User: The target is a DUF1508 domain-containing protein, or possibly one domain of it: MIDYDSSPARYRGTIEVYAERPRVSDWNPPLPFEWRWRCKSRNGQILASGEGYRRKAGALNAIDAMFGSRPFYEYNDCHVVPWRLVIVDRHHDTTTGAVY

The starting binder is an 80-residue minibinder: PSPEEVVRRALARNRVSVSPDMFDATAAYYRAASIGAPPDSPEAREVMRKIRELNAKNEIEGSAGLITFMRNLLRPPLNQ

Predicted structure:
Amino acid sequence: MIDYDSSPARYRGTIEVYAERPRVSDWNPPLPFEWRWRCKSRNGQILASGEGYRRKAGALNAIDAMFGSRPFYEYNDCHVVPWRLVIVDRHHDTTTGAVY
Amino acid sequence: PSPEEVVRRALARNRVSVSPDMFDATAAYYRAASIGAPPDSPEAREVMRKIRELNAKNEIEGSAGLITFMRNLLRPPLNQ
Repeated sequence: MIDYDSSPARYRGTIEVYAERPRVSDWNPPLPFEWRWRCKSRNGQILASGEGYRRKAGALNAIDAMFGSRPFYEYNDCHVVPWRLVIVDRHHDTTTGAVY
Repeated sequence: PSPEEVVRRALARNRVSVSPDMFDATAAYYRAASIGAPPDSPEAREVMRKIRELNAKNEIEGSAGLITFMRNLLRPPLNQ
């Protein structure tokens, strides 16, 4: 579950979401921007990444499906340390949240 | 198919890439899960050892986050 209103004490790491133009050396016209994500540890190492999303919502849904754990740990009365979510739009504005 | 091939297919299906250490941990997770390995088995201990190594190397807290990722990545292949 993605939560934009929480202020957790700490994070497992950071999931960055961004738009980037695919490599297009052989195309004319160029391909449109696609959305991508990468999961970074607290020391900056890339643990996992995803690509090929036409819409920001597609990338976010994939992140929730792969990294979301809140329903499981709420049943077990566990405290979940979330991933930091950082979304950079095509205007370079940043939205932050947490993935539980 | 081998655990490594199962993981490669799951990664491709989901358009996901992982670090080499994450790949190895995920393959170990599938190997243990595919035989129903009990928690105190050598297979289960190997999964936990690889997760502890990843956590220490990457300053990740706890095992649940990485196990959740591995389970969710592999979910469809466990029904084949």

Where do they meet?

Advisor: Every structure and binding outcome here comes from computation rather than experiment. Binder residues 15–19 pair backbone to backbone with the target strand around L47–E51, while binder V16, V18 and M22 rest against target W37, A48 and L47, respectively. Binder residues 57–61 reach the target loops carrying R10, R12 and S41–N43. The binder's fourth helix lays F69 against target A48, M66 and F67.

User: Call the best design so far the parent. What happens to affinity with R15→H in the binder?

Advisor: Predicted affinity falls, so the parent stays. Histidine keeps the backbone pairing with target E51 but loses the hydrogen bond to target G52's backbone, perhaps for lack of reach. Packing against target R10 and S69 also disappears.

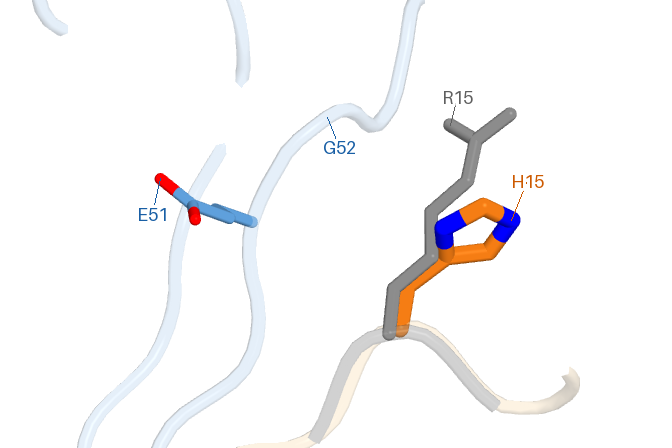
R15→H beside target E51 and G52, with the old side chain gray, the new one orange and target residues blue. The close-ups each come from a single predicted structure, whose polar contacts are dashed; the text goes by what most predictions agree on, which may be fewer bonds.

User: Would you expect S19→W/E59→D/F69→L to destabilise the complex?

Advisor: Yes, it is likely destabilised. W19 adds packing with target Q45 and L47, and D59 forms a salt bridge to target R42. However, the smaller L69 no longer reaches target A48, and binder M22 leaves target L47. Those losses may outweigh the gains.

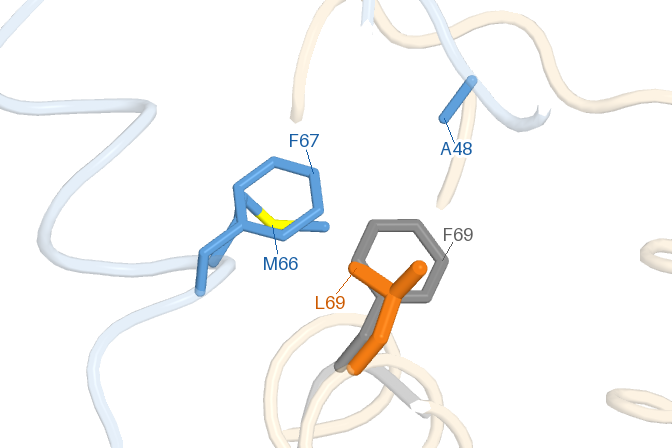
F69→L with target A48, M66 and F67.

User: Where does G65→S land relative to the parent?

Advisor: On par in the predictions, so it is not kept. Glycine only grazes target R12, whereas serine sits against it and hydrogen-bonds to target W83. Binder E61 loses its packing with target R10, possibly cancelling the benefit.

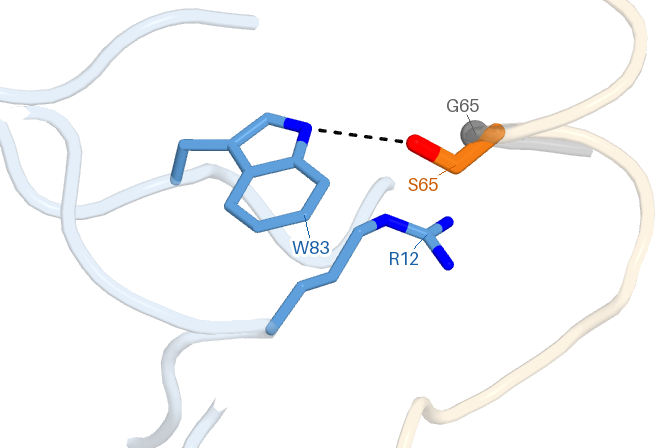
G65→S with target R12 and W83.

User: How does affinity respond to S19→M/M22→R?

Advisor: Predicted affinity falls sharply, and the binder has no reliable placement. In the parent, S19 pairs with target L47's backbone and M22 lies against that leucine. A charged arginine may suit this greasy spot poorly, but neither substitution is tested alone.

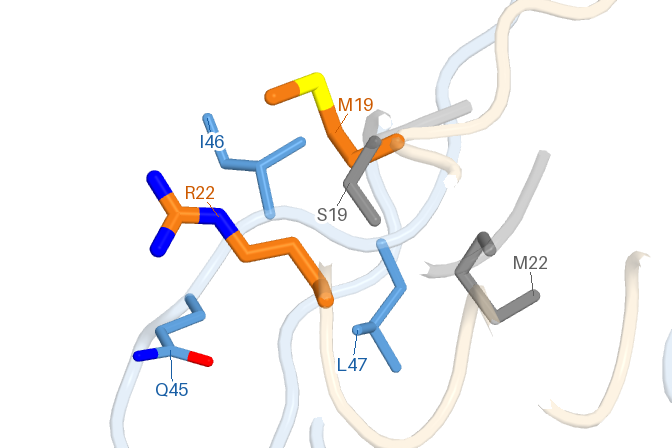
S19→M/M22→R with target Q45, I46 and L47.

User: Would V16→K/E61→V/F69→L destabilise the complex?

Advisor: Yes, severely in the predictions, which yield no trustworthy arrangement. The candidate puts a charge where valine meets target W37, removes the acid that pairs with target R10, and shrinks the side chain facing target M66 and F67. Any of these could contribute.

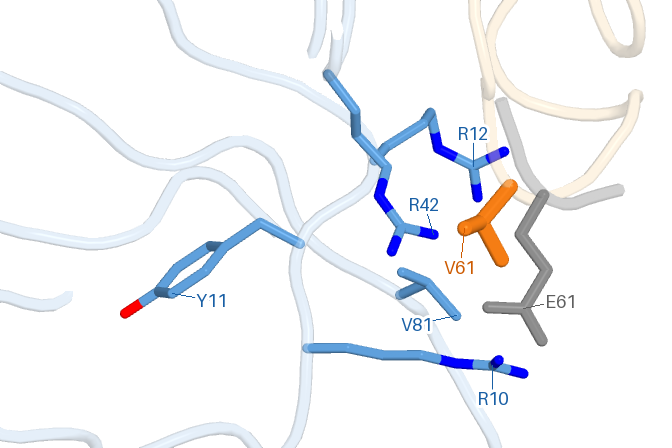
E61→V with target R10, Y11, R12, R42 and V81.

User: Where does E59→L/A64→V/F69→Y land?

Advisor: Level with the parent, as modelled. L59 keeps the backbone hydrogen bond to target R42 and shifts its packing to target N43. V64 gives up target Y73, and Y69 retains target M66 but not A48 or F67. A new bond from binder N14's backbone to target Y53 may compensate.

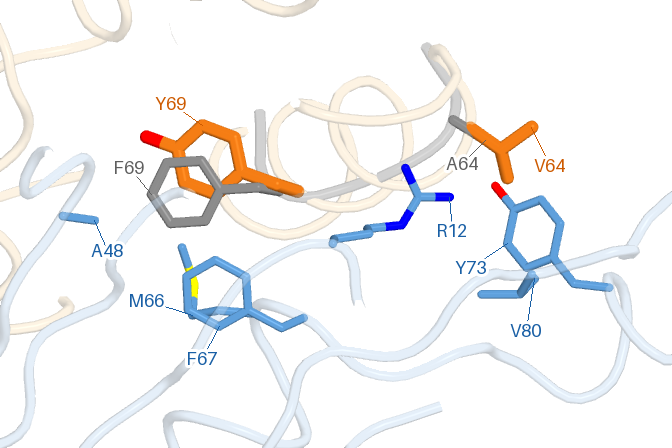
F69→Y and A64→V with target R12, A48, M66, F67, Y73 and V80.

User: What does N58→H/E61→M do to affinity?

Advisor: Predicted affinity holds steady. H58 trades a hydrogen bond to target S41 for one to Q45 and adds packing with target Q45 and L47. M61 loses the salt bridge to target R10 but still leans on it and keeps the backbone bond to target R12.

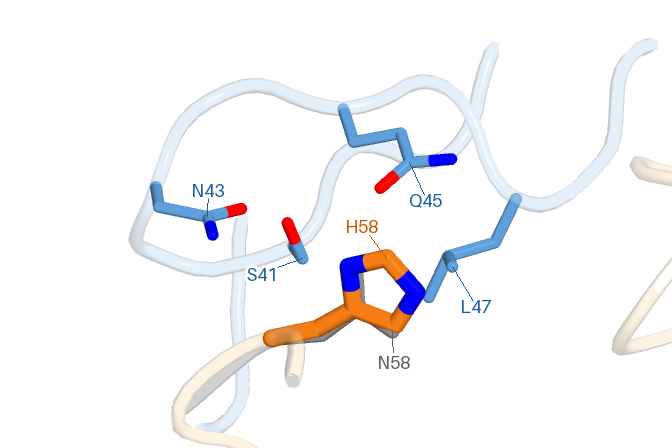
N58→H with target S41, N43, Q45 and L47.

User: Would you expect N72→M to destabilise the complex?

Advisor: No, stability likely stays the same. Asparagine hydrogen-bonds to the backbone of target A65 and M66, while methionine simply rests against A65. Fresh packing from binder R15 and A64 may offset this and other losses.

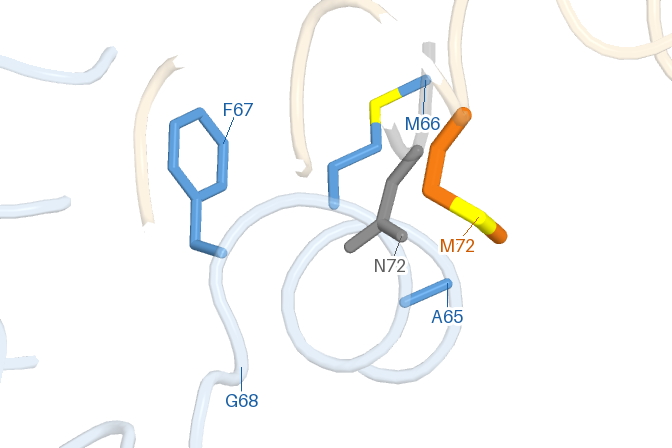
N72→M with target A65, M66, F67 and G68.

User: Where does E61→Q land?

Advisor: On par, by prediction. The neutral amide replaces the salt bridge to target R10 with a hydrogen bond, and the backbone bond to target R12 survives. This suggests that position 61 does not need a charge.

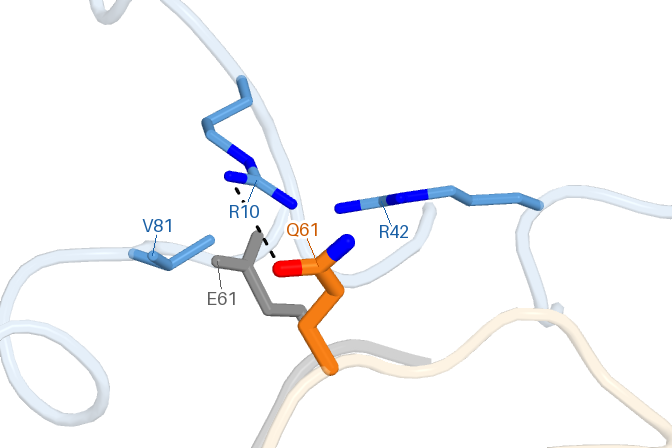
E61→Q with target R10, R42 and V81.

User: What happens to affinity with I60→K/N72→F?

Advisor: It is predicted to fall, though the binder's placement is uncertain. I60 only brushes target R12 and L47, and lysine would bring positive charge near that arginine. Phenylalanine cannot make N72's side-chain hydrogen bonds. Either could matter.

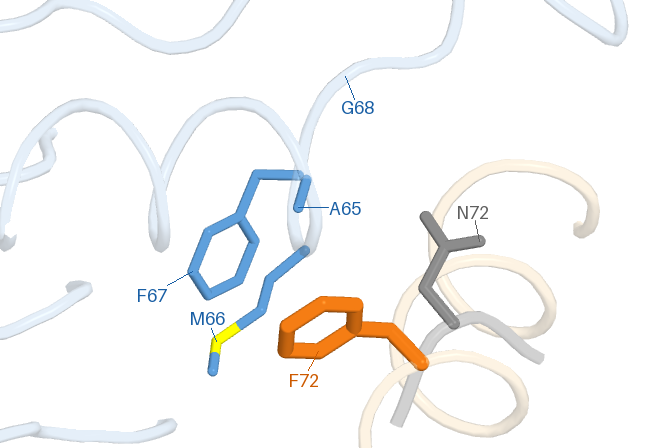
N72→F with target A65, M66, F67 and G68.

User: Would E59→G/N72→R destabilise the complex?

Advisor: No, modelled stability is about unchanged. Glycine loses the packing with target R42 but keeps the backbone bond, which needs no side chain. R72 takes over asparagine's donor role, bonding to the backbone of target A65 and G68 while lying against A65 and M66.

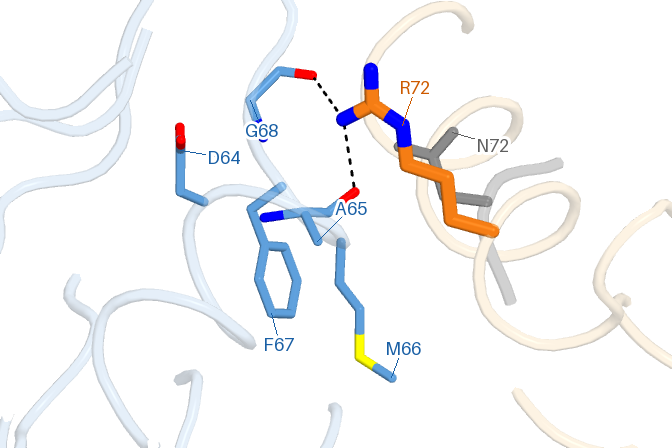
N72→R with target D64, A65, M66, F67 and G68.

User: Where does E61→Q/L73→F land?

Advisor: Below the parent in the predictions. Q61 now only rests against target R12. F73 meets target M66 as leucine does, but binder F69 loses target A48 and binder N72 loses its bonds to the target backbone. Since E61→Q alone is neutral, the bulkier F73 may be unsettling its helix, at least in this pairing.

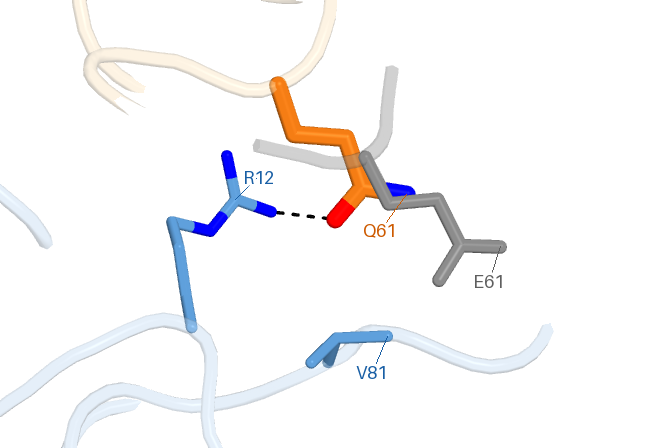
E61→Q with target R12 and V81, the old binder laid onto the new pose.

User: How does affinity respond to M22→L/E59→A?

Advisor: Predicted affinity rises, and this candidate becomes the parent. Leucine takes methionine's place against target L47, and alanine keeps the backbone bond to target R42 while shedding glutamate's packing. The contacts do not explain the gain. The less flexible leucine may be easier to hold in place, but neither substitution is isolated.

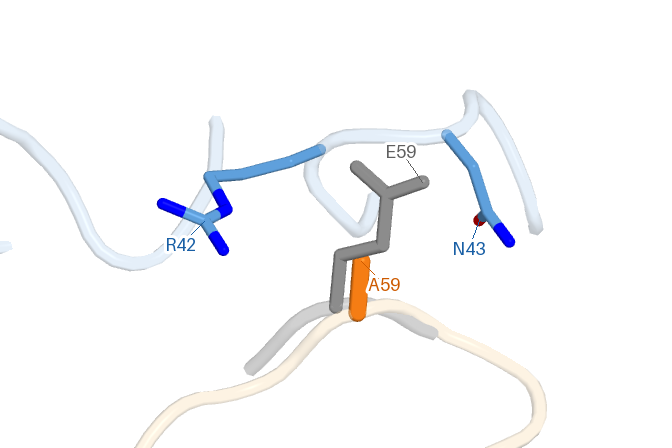
E59→A with target R42 and N43.

User: Would you expect R15→E/E61→D/N72→G to destabilise the complex?

Advisor: Yes, it is likely destabilised. E15 loses the backbone pairing with target E51 and brings like charges close. In this parent E61 forms salt bridges with target R10 and R42, but the shorter aspartate keeps only the one to R10. G72 abandons the bonds to the backbone of target A65, M66 and G68.

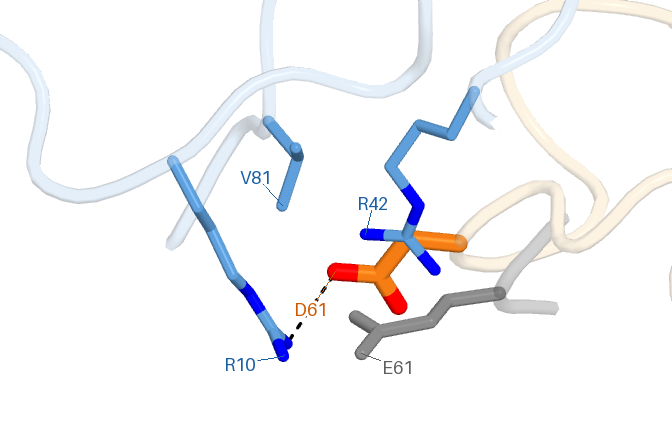
E61→D with target R10, R42 and V81.

User: Where does A59→I/F69→W/N72→I land?

Advisor: Far below the parent, and the modelled binder shifts position. I59 meets target L47 instead of bonding to R42. W69 retains only target M66, and I72 touches target A65 without hydrogen bonds. Binder V18 and L22 also lose target A48 and L47. The added bulk may prevent the original fit.

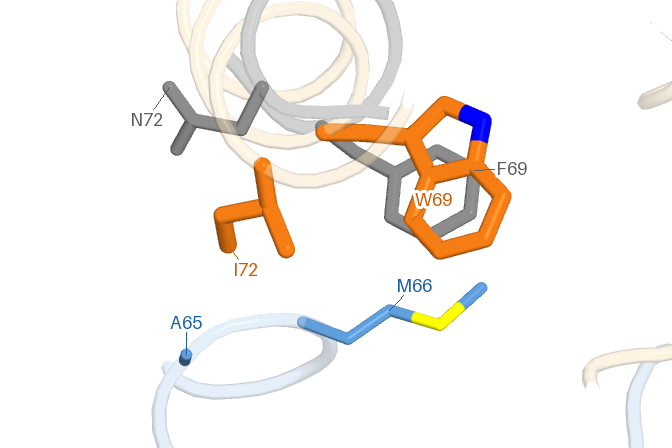
N72→I and F69→W with target A65 and M66, the old binder laid onto the new pose.

User: What does A59→P do to affinity?

Advisor: Predicted affinity rises, making this the new parent. Proline pairs backbone to backbone with target R42 and nestles against target N43. Binder S19 and L54 gain packing with target L47, and I60 replaces N58 against target S41. Proline's ring restricts the backbone, so it plausibly holds the loop in a shape that fits.

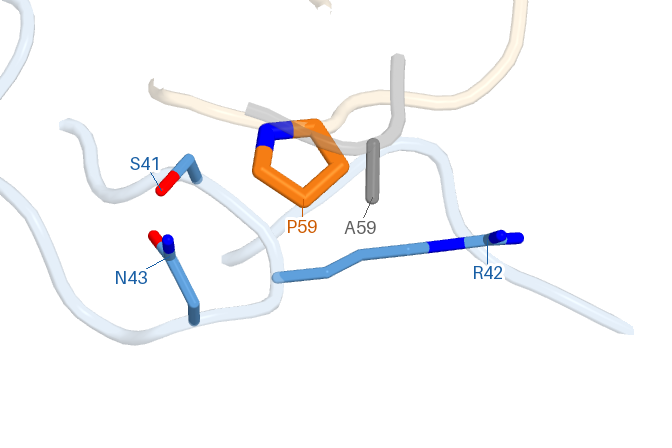
A59→P with target S41, R42 and N43.

User: Would V18→L/S19→I/P59→E destabilise the complex?

Advisor: Yes, that is the prediction. L18 and I19 preserve the contacts with target A48 and L47. E59 lies against target R42 and N43 but loses the backbone pairing with R42, and binder L54, I60 and E61 give up contacts with target L47, W83 and R12, respectively. That fits a looser loop, although the other substitutions may contribute.

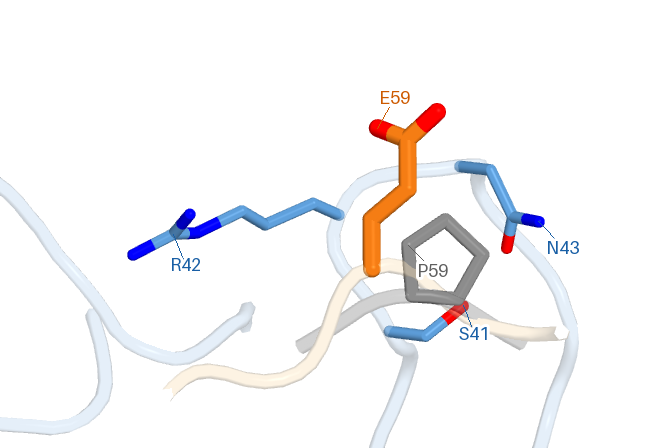
P59→E with target S41, R42 and N43.

User: Where does S17→A/L22→M/F69→Y land?

Advisor: Far below the parent in the predictions, with no dependable binding arrangement. S17 pairs with target S49 through its backbone, which alanine could also do. Methionine against target L47 and tyrosine against target M66 are both tolerated in earlier designs, so the contacts leave this drop unexplained.

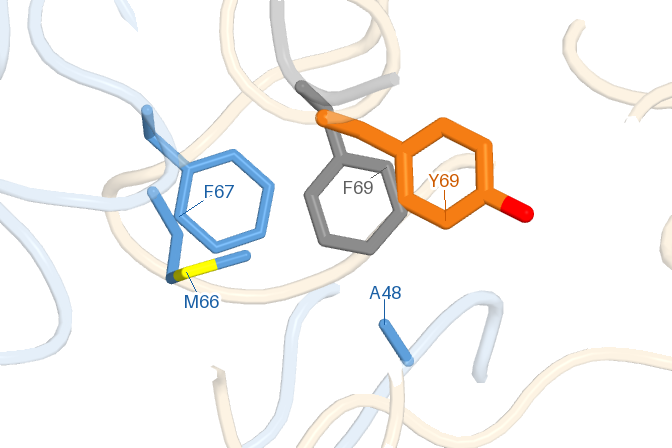
F69→Y with target A48, M66 and F67, the variant laid onto the earlier design's pose.

User: What happens to affinity with N58→A/E61→W/T68→D?

Advisor: Predicted affinity rises, and this candidate becomes the parent. A58 keeps target Q45 but loses L47. W61 gives up the salt bridges and lies against target R10, Y11 and R42, preserving the backbone bonds to target R12. Aromatic rings often pair well with arginine, which may help here. D68 hydrogen-bonds to target S69, where threonine only skims the surface. The credit cannot be divided among them.

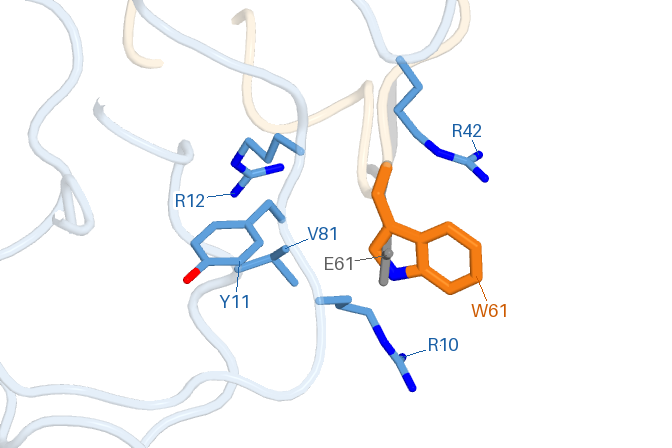
E61→W with target R10, Y11, R12, R42 and V81.

User: Which design is best overall?

Advisor: That last candidate, which carries M22→L/N58→A/E59→P/E61→W/T68→D relative to the start. It is predicted to bind far better, with a confidently modelled interface.

Its sequence is: PSPEEVVRRALARNRVSVSPDLFDATAAYYRAASIGAPPDSPEAREVMRKIRELNAKAPIWGSAGLIDFMRNLLRPPLNQ

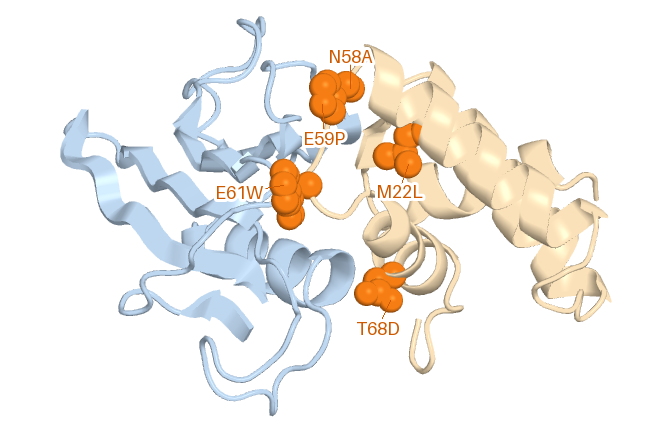
The whole final complex, with the target pale blue, the binder pale orange and side chains that differ from the start as orange spheres.

User: What does this target want from a binder?

Advisor: The predictions favor a strand that pairs with target L47 and S49, with arginine at binder position 15 near target G52. Nonpolar side chains at binder 16, 18, 22 and 54 cover target W37, A48 and L47.

In the binder's loop, they favor proline at 59, the only gain traced to a single substitution, and backbone bonds to target R12, R42 and N43. Position 61 needs no charge, and tryptophan there accompanies A58 and D68 in the best design.

On the binder's helix, phenylalanine at 69 spans target A48, M66 and F67, which leucine, tyrosine and tryptophan fail to do. Asparagine at 72 bonds to the target backbone, though arginine and methionine are tolerated.

The predictions disfavor histidine at binder 15. Candidates with charges at 16, 22 or 60, or extra bulk at 19 or 73, also fare worse, but those warnings are tentative because each comes with other substitutions.